# Variants of a minibinder against bacterial guanylate kinase

Target, bacterial guanylate kinase: MQQTKSKGRRRSRSAAHKPRGQDGPGRTGHHAPRAARPSSAKAEQQPQRREPLPLTNPVLILISAPSGGGKTTVVHQLLAARPDMTRVVTCTTREPRPGEVDGVDYYFLTAASFLKRLQAGNFLEHAIVYGHSYGTLKSEVLGKLRQGKDVLLNVDVQGAATIRERAQQDSELKRALVSVFLTPRSLEILEQRLRRRGTDSEAAIQKRLSVARREIAQWRHFDYLVISDTINEDLRRMQAIVAAEKLRVARAQAPET

Starting binder: MDKELLVPATYKGKTYPLNIPEYFKDFEIKVLGEGILDNPERINFWIELDGIIVRVVDDLNDD

Backbone model:
């Protein structure tokens, strides 16, 4: 019942903060030899084929757009067009509202459970929104990917930067991550769109454009830039990105031999 | 829901009380810089909670 207005926005923005200094100190081993390696550093045995991998090469799609840039519609249509693509379920400490279902709308955690996971570095993204904690678990994202599902994360540019950095700390997420920035060609086009809505004051429009300018300036950090056109063309381009990225060797299951 | 801690933060010279859940009361809380608008009525701040960077989203309306 409350799911759509809080889930899509809060989930995207907040759980992306990364654990700092988690350059994974398990790891004097990265600079020093560990206790005996199997056979001369490169073992011949490769017992990797016990269970079949998913038939597709799942991707984690991270999509950002400037405020008012039309991201919500293309995200909705992409999910509708791809039954094996899903959003993840966000954790929260707030109480469920009538009609909300645990494990569907949110994972409703106690404060203690949330804090334990936060302090252990288990969130890909965490935020406090109107006095309640929200977070997306890394294990939720990884679990969906391992089931063969493509995963969509809808975030602002600050959240995207955090998720990119946190994904570097996990080889599975790093391999799956694809980032896309969707934007009108110019601020003038965005301004025209905002004015056509007719619901914002001049001051509100100028604040949105100021934010959008900073957001658009971050475009070079993304793997793909999609200049927004019609919704059908935006969808077609997003589908093309997903399809091509799933063919990359880095994600591929080895051909059977 | 638990009580909230009201942590002062700044945006364009004005102080905003960030609503932090009371279960963070024993954390060291630092506000990182100034807020950034999400839209005309919504502002984002970044804080550290015992060194963990967290985004705080709240209304720009101070009432």
């Amino acid at each position: 019942m409350q799911q759509t207005k809080s889930k899509g926005r809060r989930r995207s923005r907040s759980a992306a903060h990364k654990p700092r200094g988690q350059d994974g100190p398990g790891r004097t081993g990265h600079h020093a030899p560990r206790a005996a390696r199997p056979s001369s550093a490169k073992a011949e045995q490769q017992p990797q084929r016990r269970e079949p991998l998913p038939l597709t090469n799942p991707v984690l799609i991270l999509i950002s757009a400037p405020s008012g840039g039309g991201k919500t519609t293309v995200v909705h249509q992409l999910l509708a067009a791809r039954p094996d693509m899903t959003r993840v379920v966000t954790c929260t400490t707030r109480e469920p509202r009538p009609g909300e279902v645990d494990g569907v709308d949110y994972y409703f955690l106690t404060a203690a459970s949330f804090l334990k996971r936060l302090q252990a570095g288990n969130f890909l993204e965490h935020a406090i929104v109107y006095g309640h904690s929200y977070g997306t678990l890394k294990s939720e994202v990884l679990g969906k990917l391992r089931q063969g599902k493509d995963v969509l994360l809808n975030v602002d540019v600050q959240g995207a930067a955090t998720i990119r950095e946190r994904a570097q700390q996990d080889s599975e997420l790093k391999r799956a991550l694809v980032s896309v920035f969707l934007t009108p060609r110019s601020l003038e086009i965005l301004e025209q769109r905002l004015r056509r809505r007719g619901t914002d004051s001049e001051a509100a429009i100028q604040k949105r454009l100021s934010v959008a300018r900073r957001e658009i300036a971050q475009w070079r950090h993304f793997d793909y830039l999609v200049i927004s056109d019609t919704i059908n063309e935006d969808l077609r381009r997003m589908q093309a990105i997903v399809a091509a990225e799933k063919l990359r060797v880095a994600r591929a299951q080895a051909p059977e031999t | 829901m638990d009580k909230e801690l009201l942590v002062p933060a700044t945006y364009k010279g004005k102080t905003y009380p960030l609503n932090i859940p009371e279960y963070f009361k024993d954390f060291e809380i630092k506000v990182l810089g100034e807020g950034i608008l999400d839209n005309p009525e919504r502002i984002n701040f970044w804080i550290e909670l015992d060194g963990i960077i967290v985004r705080v989203v709240d209304d720009l309306n101070d009432d």

Every structure and binding outcome described here was computed rather than measured in an experiment.

1. The first trial made Phe27Val and Asp58Gly in the starting binder, and the pair was predicted to be neutral. Phe27 had rested against the target's helical Leu115 and Gln119, whereas the smaller valine made no lasting contact. Position 58 only grazed target Tyr130 in either form. The binder shifted, and its Asp2 and Glu4 gained hydrogen bonds to target Thr93 and His132, perhaps offsetting the loss. The starting design remained the running best.

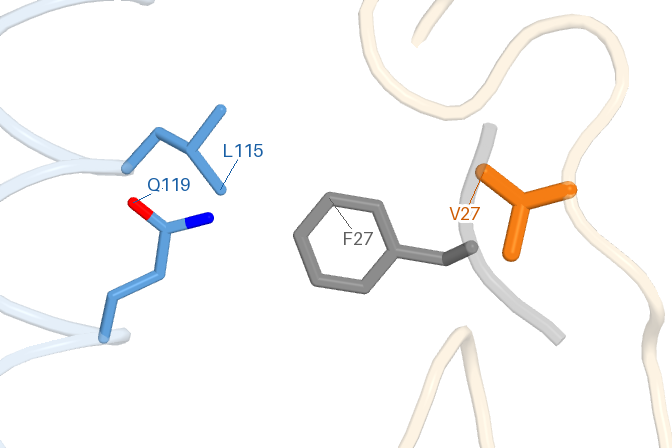
Phe27Val beside target Leu115 and Gln119, with the old side chain in gray, the new one in orange and target residues in blue. Each close-up shows one of several predicted models, with close polar atoms joined by dashes; the text counts only contacts that most of the models share.

2. With Pro21Glu and Arg55Gln, the modelled interaction got weaker, and the pair was dropped. Binder Pro21 had lain against target Ile128 and Gly131, while binder Arg55 had formed salt bridges with target Glu125 and Asp156. The variant could not be placed reliably on the target. Putting a charge beside a nonpolar side chain may have hurt, as may the change at position 55, but the two effects could not be separated.

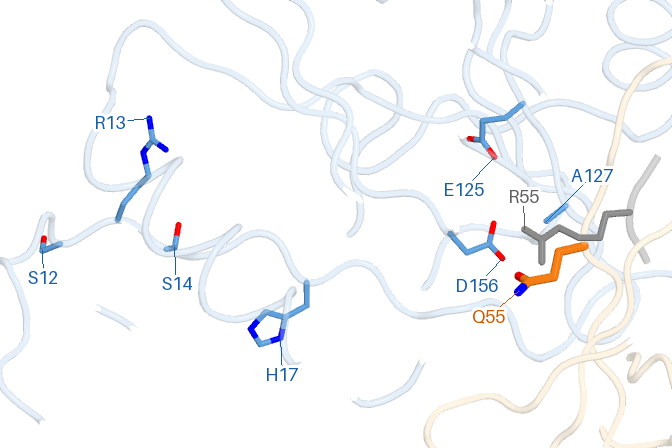
Arg55Gln, with target residues including Glu125, Ala127 and Asp156.

3. Leu37Met, Ile52Tyr, Ile53Asn and Arg55Trp together had a neutral predicted effect and were not kept. Trp55 gave up both salt bridges but retained the backbone hydrogen bond to target Ile128, hydrogen-bonded to target Asp156 and leaned on target Gln158. In the shifted pose, Met37 lost target Val211, and Tyr52 only brushed target Leu118. The salt bridges thus seemed dispensable when other contacts took their place.

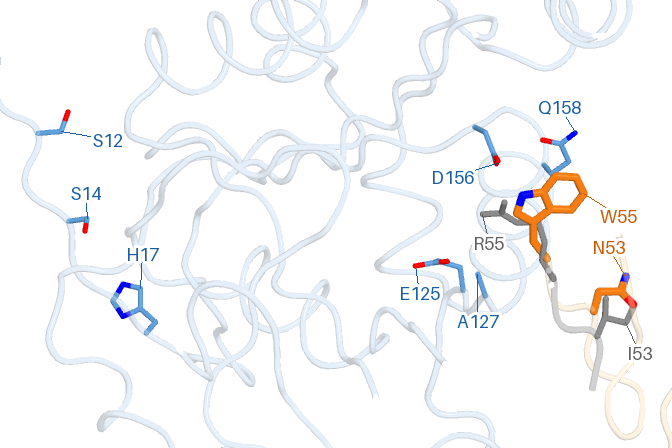
Arg55Trp and Ile53Asn, with target residues including Glu125, Asp156 and Gln158.

4. Glu4Lys, Asn19Asp, Phe24Pro and Arg42Asp left the modelled interaction about as strong, so the running best stood. Phe24 had covered the target's nonpolar Leu115, Leu118 and Ile128, while proline reached only target Ala112. Arg42 had sat near another positive charge, target Arg13, whereas Asp42 formed a salt bridge with target Arg214. Lys4 also settled against target Gly131 and His132 as the pose moved. These gains may have balanced the lost aromatic contacts.

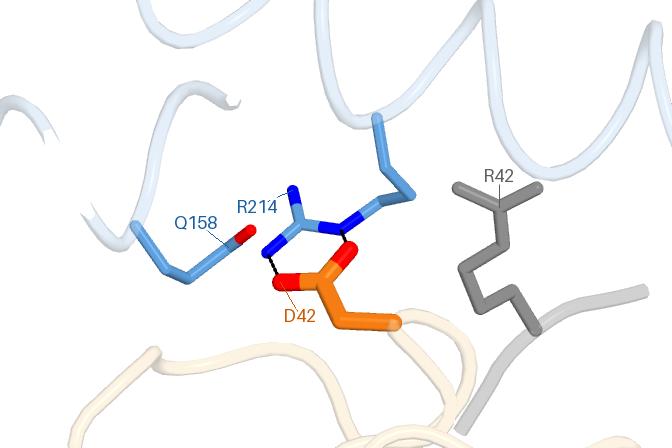
Arg42Asp with target Gln158 and Arg214, the old binder superimposed on the new pose.

5. Phe27Asp with Val57Ala was predicted to be deleterious and was discarded. Binder Val57 had paired its backbone with target Ile128 and Tyr130 while its side chain met target Val129. No dependable pose emerged for the variant. Alanine offers less surface and favors strands less than valine, and aspartate is a poor partner for target Leu115, so either replacement could have been responsible.

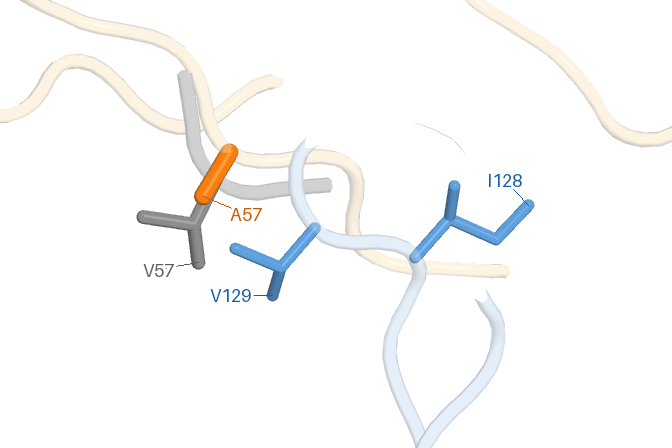
Val57Ala beside target Ile128 and Val129.

6. For Ile52Val and Val54Ala, the predicted effect was neutral, and neither was carried forward. Both lay in the binder strand that paired with the target. Val52 still reached target Leu118, while Ala54 kept target His126 but lost target Ala127 and Ile128. This end of the strand apparently tolerated smaller side chains, with some adjustment of the pose.

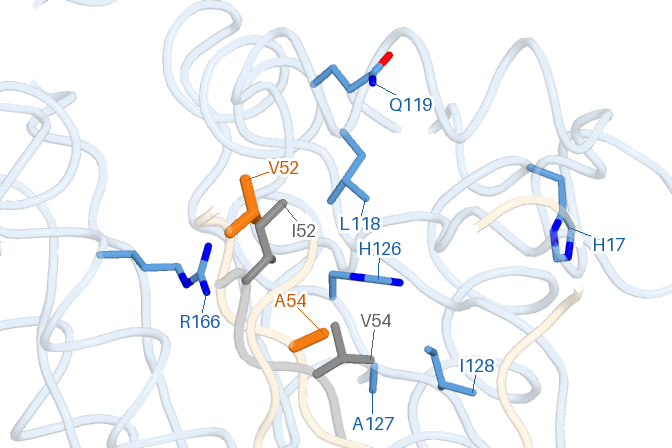
Val54Ala and Ile52Val, with target residues including Leu118, His126, Ala127 and Ile128.

7. The combination of Phe27Thr, Pro40Val, Val54His and Val57Phe was predicted to be neutral, leaving the running best unchanged. Thr27 lost touch with the target helix, Val40 kept only target Arg208, and His54 stayed against target His126 and Ile128. Phe57 preserved the backbone pairing and spanned target Ala127 and Val129 in a shifted pose. Position 57 therefore appeared to have room for a larger nonpolar group.

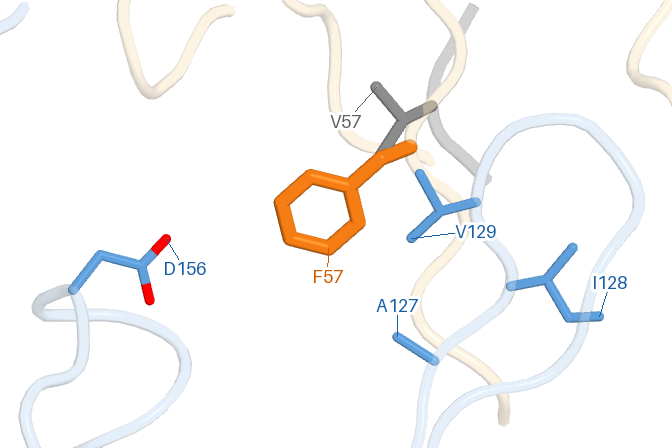
Val57Phe with target Ala127, Ile128, Val129 and Asp156.

8. With Asn19Lys and Asn39Ser, the modelled interaction got stronger, and this variant became the running best. Both were strand positions on the fringe of the interface. Before and after, binder residue 19 only skimmed target Ile128 and Gly131, as residue 39 did target Arg208. The contacts did not explain the gain.

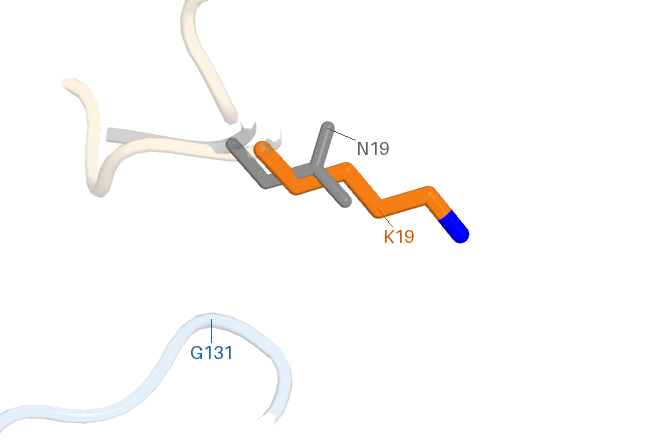
Asn19Lys near target Gly131.

9. Ile20Lys, Tyr23Leu, Trp46Thr and Val54Met had a large negative predicted effect and were rejected. Ile20 had touched target Ile128, and Trp46 target Gln158. Binder Tyr23 had hydrogen-bonded to target Thr93 and Ser133, which a leucine side chain cannot do. Losing those bonds and bringing a charge to target Ile128 were plausible causes, but four simultaneous replacements and an uncertain pose left the blame unassigned.

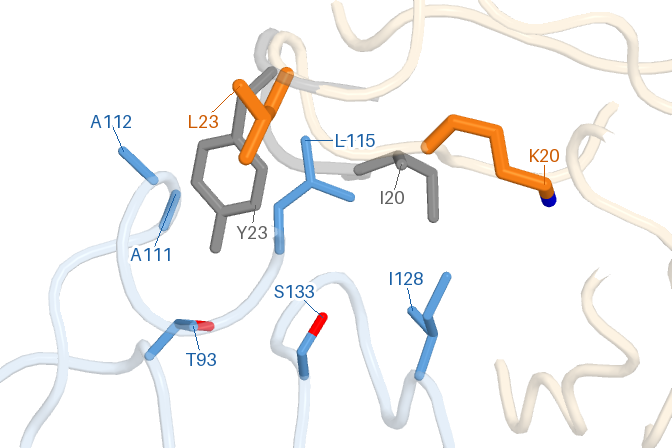
Tyr23Leu and Ile20Lys, with target residues including Thr93, Leu115, Ile128 and Ser133.

10. Arg42Glu with Ile53Lys was predicted to be strongly beneficial and gave the new running best. Glu42 kept the arginine's contact with target Tyr130 and added a hydrogen bond to it. An acidic side chain may also have suited the neighborhood of target Arg13, although aspartate here had brought no net gain among the replacements of trial 4. Lys53 made only glancing contact with target His126 and Arg166. Position 42 offered the likelier explanation, but it was not tested alone.

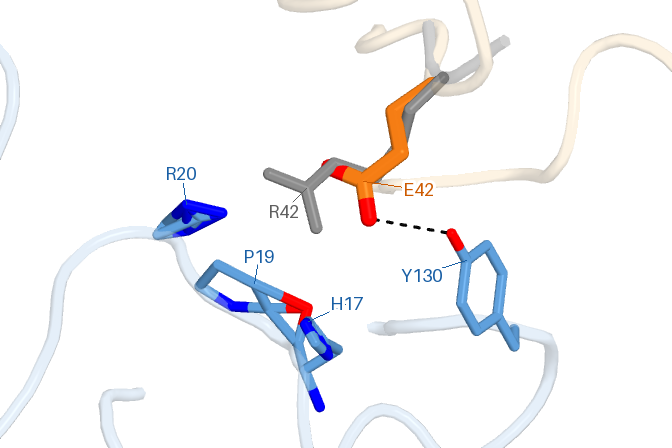
Arg42Glu with target His17, Pro19, Arg20 and Tyr130, the old binder superimposed on the new pose.

11. Leu37Pro and Ile52Gln made the modelled interaction neither stronger nor weaker and were not kept. Leu37 had no persistent contact in the running best, and proline scarcely reached target Val211. Gln52 exchanged nonpolar contact with target Leu118 for a hydrogen bond to that residue's backbone. Together with a shift in pose, this looked like an even trade.

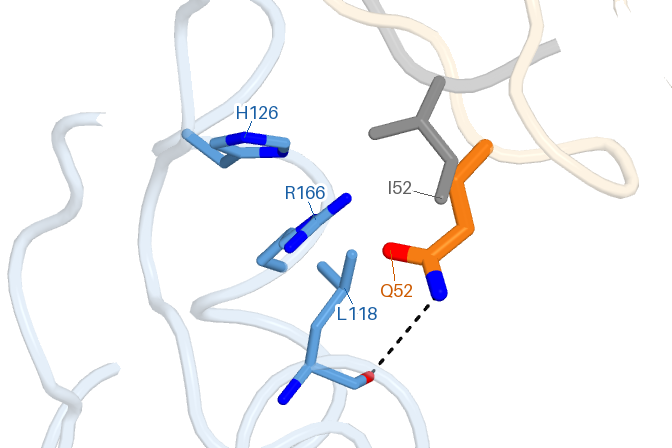
Ile52Gln with target Leu118, His126 and Arg166.

12. For Asp50Ser and Val57Ile, the predicted effect was positive, and both entered the running best. Ile57 retained the backbone pairing and the contact with target Val129, and it also reached target Arg13. Ser50, in a loop, made no lasting contact. The pose shifted, bringing binder Ile36 and the backbone of binder Leu37 to target Arg214, and binder Pro40 to target Lys207. The gain may have owed something to this closer fit along the target helix.

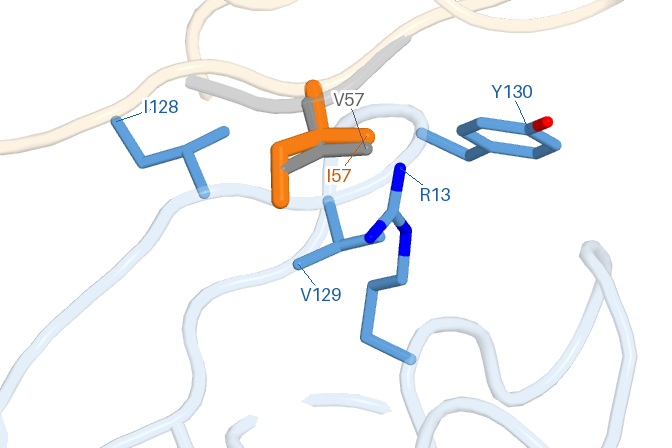
Val57Ile with target Arg13, Ile128, Val129 and Tyr130, the old binder superimposed on the new pose.

13. Glu4Tyr, Val54Thr, Ile57Val and Asp58Tyr were together predicted to be beneficial and were carried forward. Tyr4 lay against target Gly131, where glutamate had found no stable partner. Threonine resembles valine in shape but carries a hydroxyl, and Thr54 hydrogen-bonded to target His126 while touching target Ile128. The backbone of binder Lys53 also bonded to that histidine. These additions may have outweighed the looser contact of Tyr58 with target Tyr130 and the loss of binder Glu42's salt bridge to target Arg13. The return to Val57 suggested that isoleucine was not required.

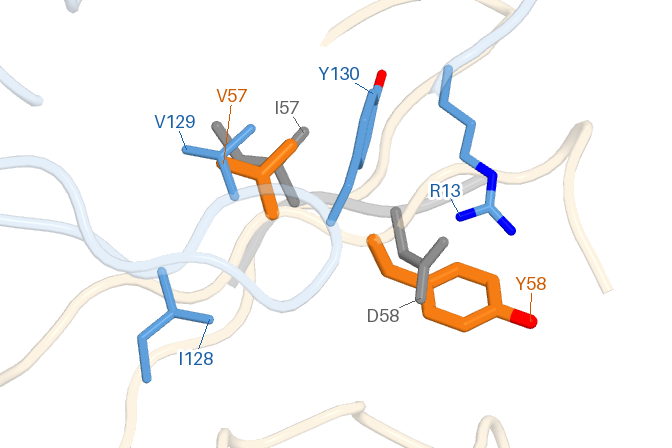
Ile57Val and Asp58Tyr with target Arg13, Ile128, Val129 and Tyr130.

14. With Tyr23Gln and Asn61Asp, the modelled interaction got far weaker, and the running best was retained. Gln23 still touched target Ala111 and Leu115 but lost the hydrogen bonds to target Thr93 and Ser133, and binder Phe24 slipped off target Ile128. Position 61 had no regular partner in either form, so the tyrosine was the likelier loss, consistent with trial 9. Its rigid ring probably held a hydroxyl where flexible glutamine could not substitute.

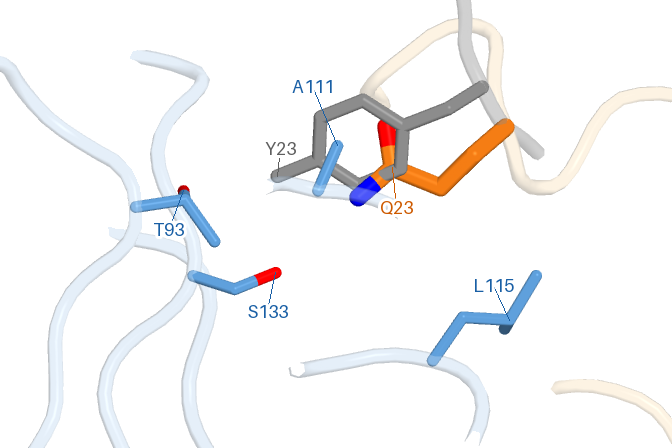
Tyr23Gln with target Thr93, Ala111, Leu115 and Ser133.

15. Asp38Pro with Glu41Asp was predicted to be strongly deleterious and was discarded. Pro38 removed a negative charge near target Asp156 and Glu215 and made a backbone hydrogen bond to target Ser67. However, the shorter Asp41 lost the salt bridge to target Arg208. As the pose moved, binder Leu37 lost target Val211 and Arg214, and binder Pro40 lost target Ala204. Either the reduced reach or proline's constraint on the strand may have loosened the fit along this helix.

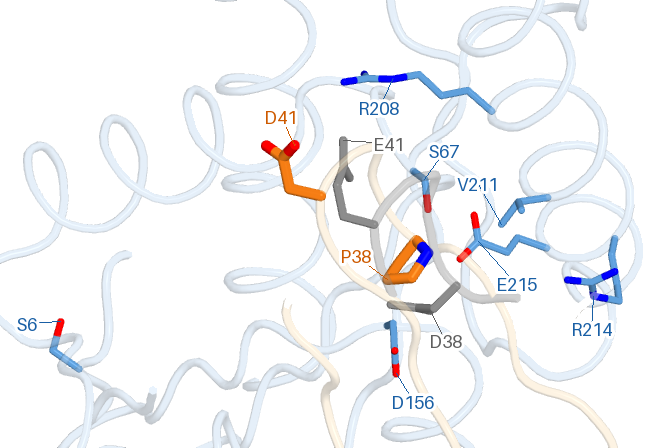
Asp38Pro and Glu41Asp, with target residues including Ser67, Asp156, Arg208 and Glu215.

The best design overall came from trial 13, with a confidently modelled interface and a predicted interaction far stronger than at the start. It carried Glu4Tyr, Asn19Lys, Asn39Ser, Arg42Glu, Asp50Ser, Ile53Lys, Val54Thr and Asp58Tyr.

Final binder: MDKYLLVPATYKGKTYPLKIPEYFKDFEIKVLGEGILDSPEEINFWIELSGIKTRVVYDLNDD

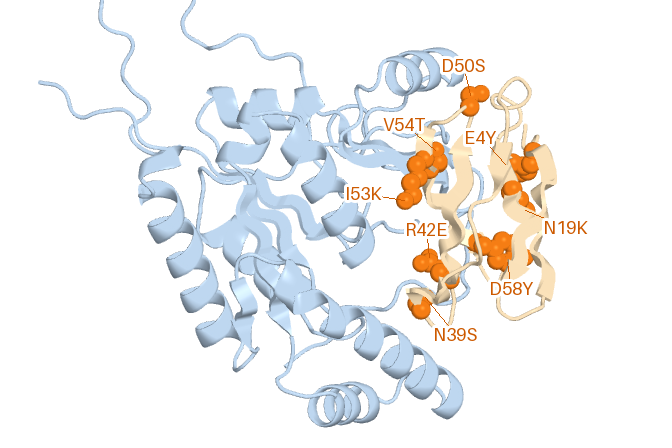
The final complex, with the target in pale blue, the binder in pale orange and side chains that differ from the start as orange spheres.

The predictions favored a binder strand paired with the target from His126 to Tyr130. It carried threonine at 54 to bond with target His126, arginine at 55 facing target Glu125 and Asp156, and a nonpolar side chain at least as large as valine at 57. Beside it, the binder's nonpolar Ile20, Pro21 and Phe24 covered target Ile128, while binder Tyr23 supplied both a ring and hydrogen bonds to target Thr93 and Ser133. The favored design also had glutamate at 42 for target Tyr130, glutamate at 41 for target Arg208, and nonpolar residues at 36, 37 and 40 along the helix bearing that arginine. Binder position 52 seemed forgiving.

Although no replacement was tested alone, the predictions argued most strongly against variants that replaced binder Tyr23 or combined proline at 38 with a shorter acid at 41. They also disfavored variants with charges at the binder's nonpolar positions 20, 21 or 27, which included those with glutamine at 55 or alanine at 57.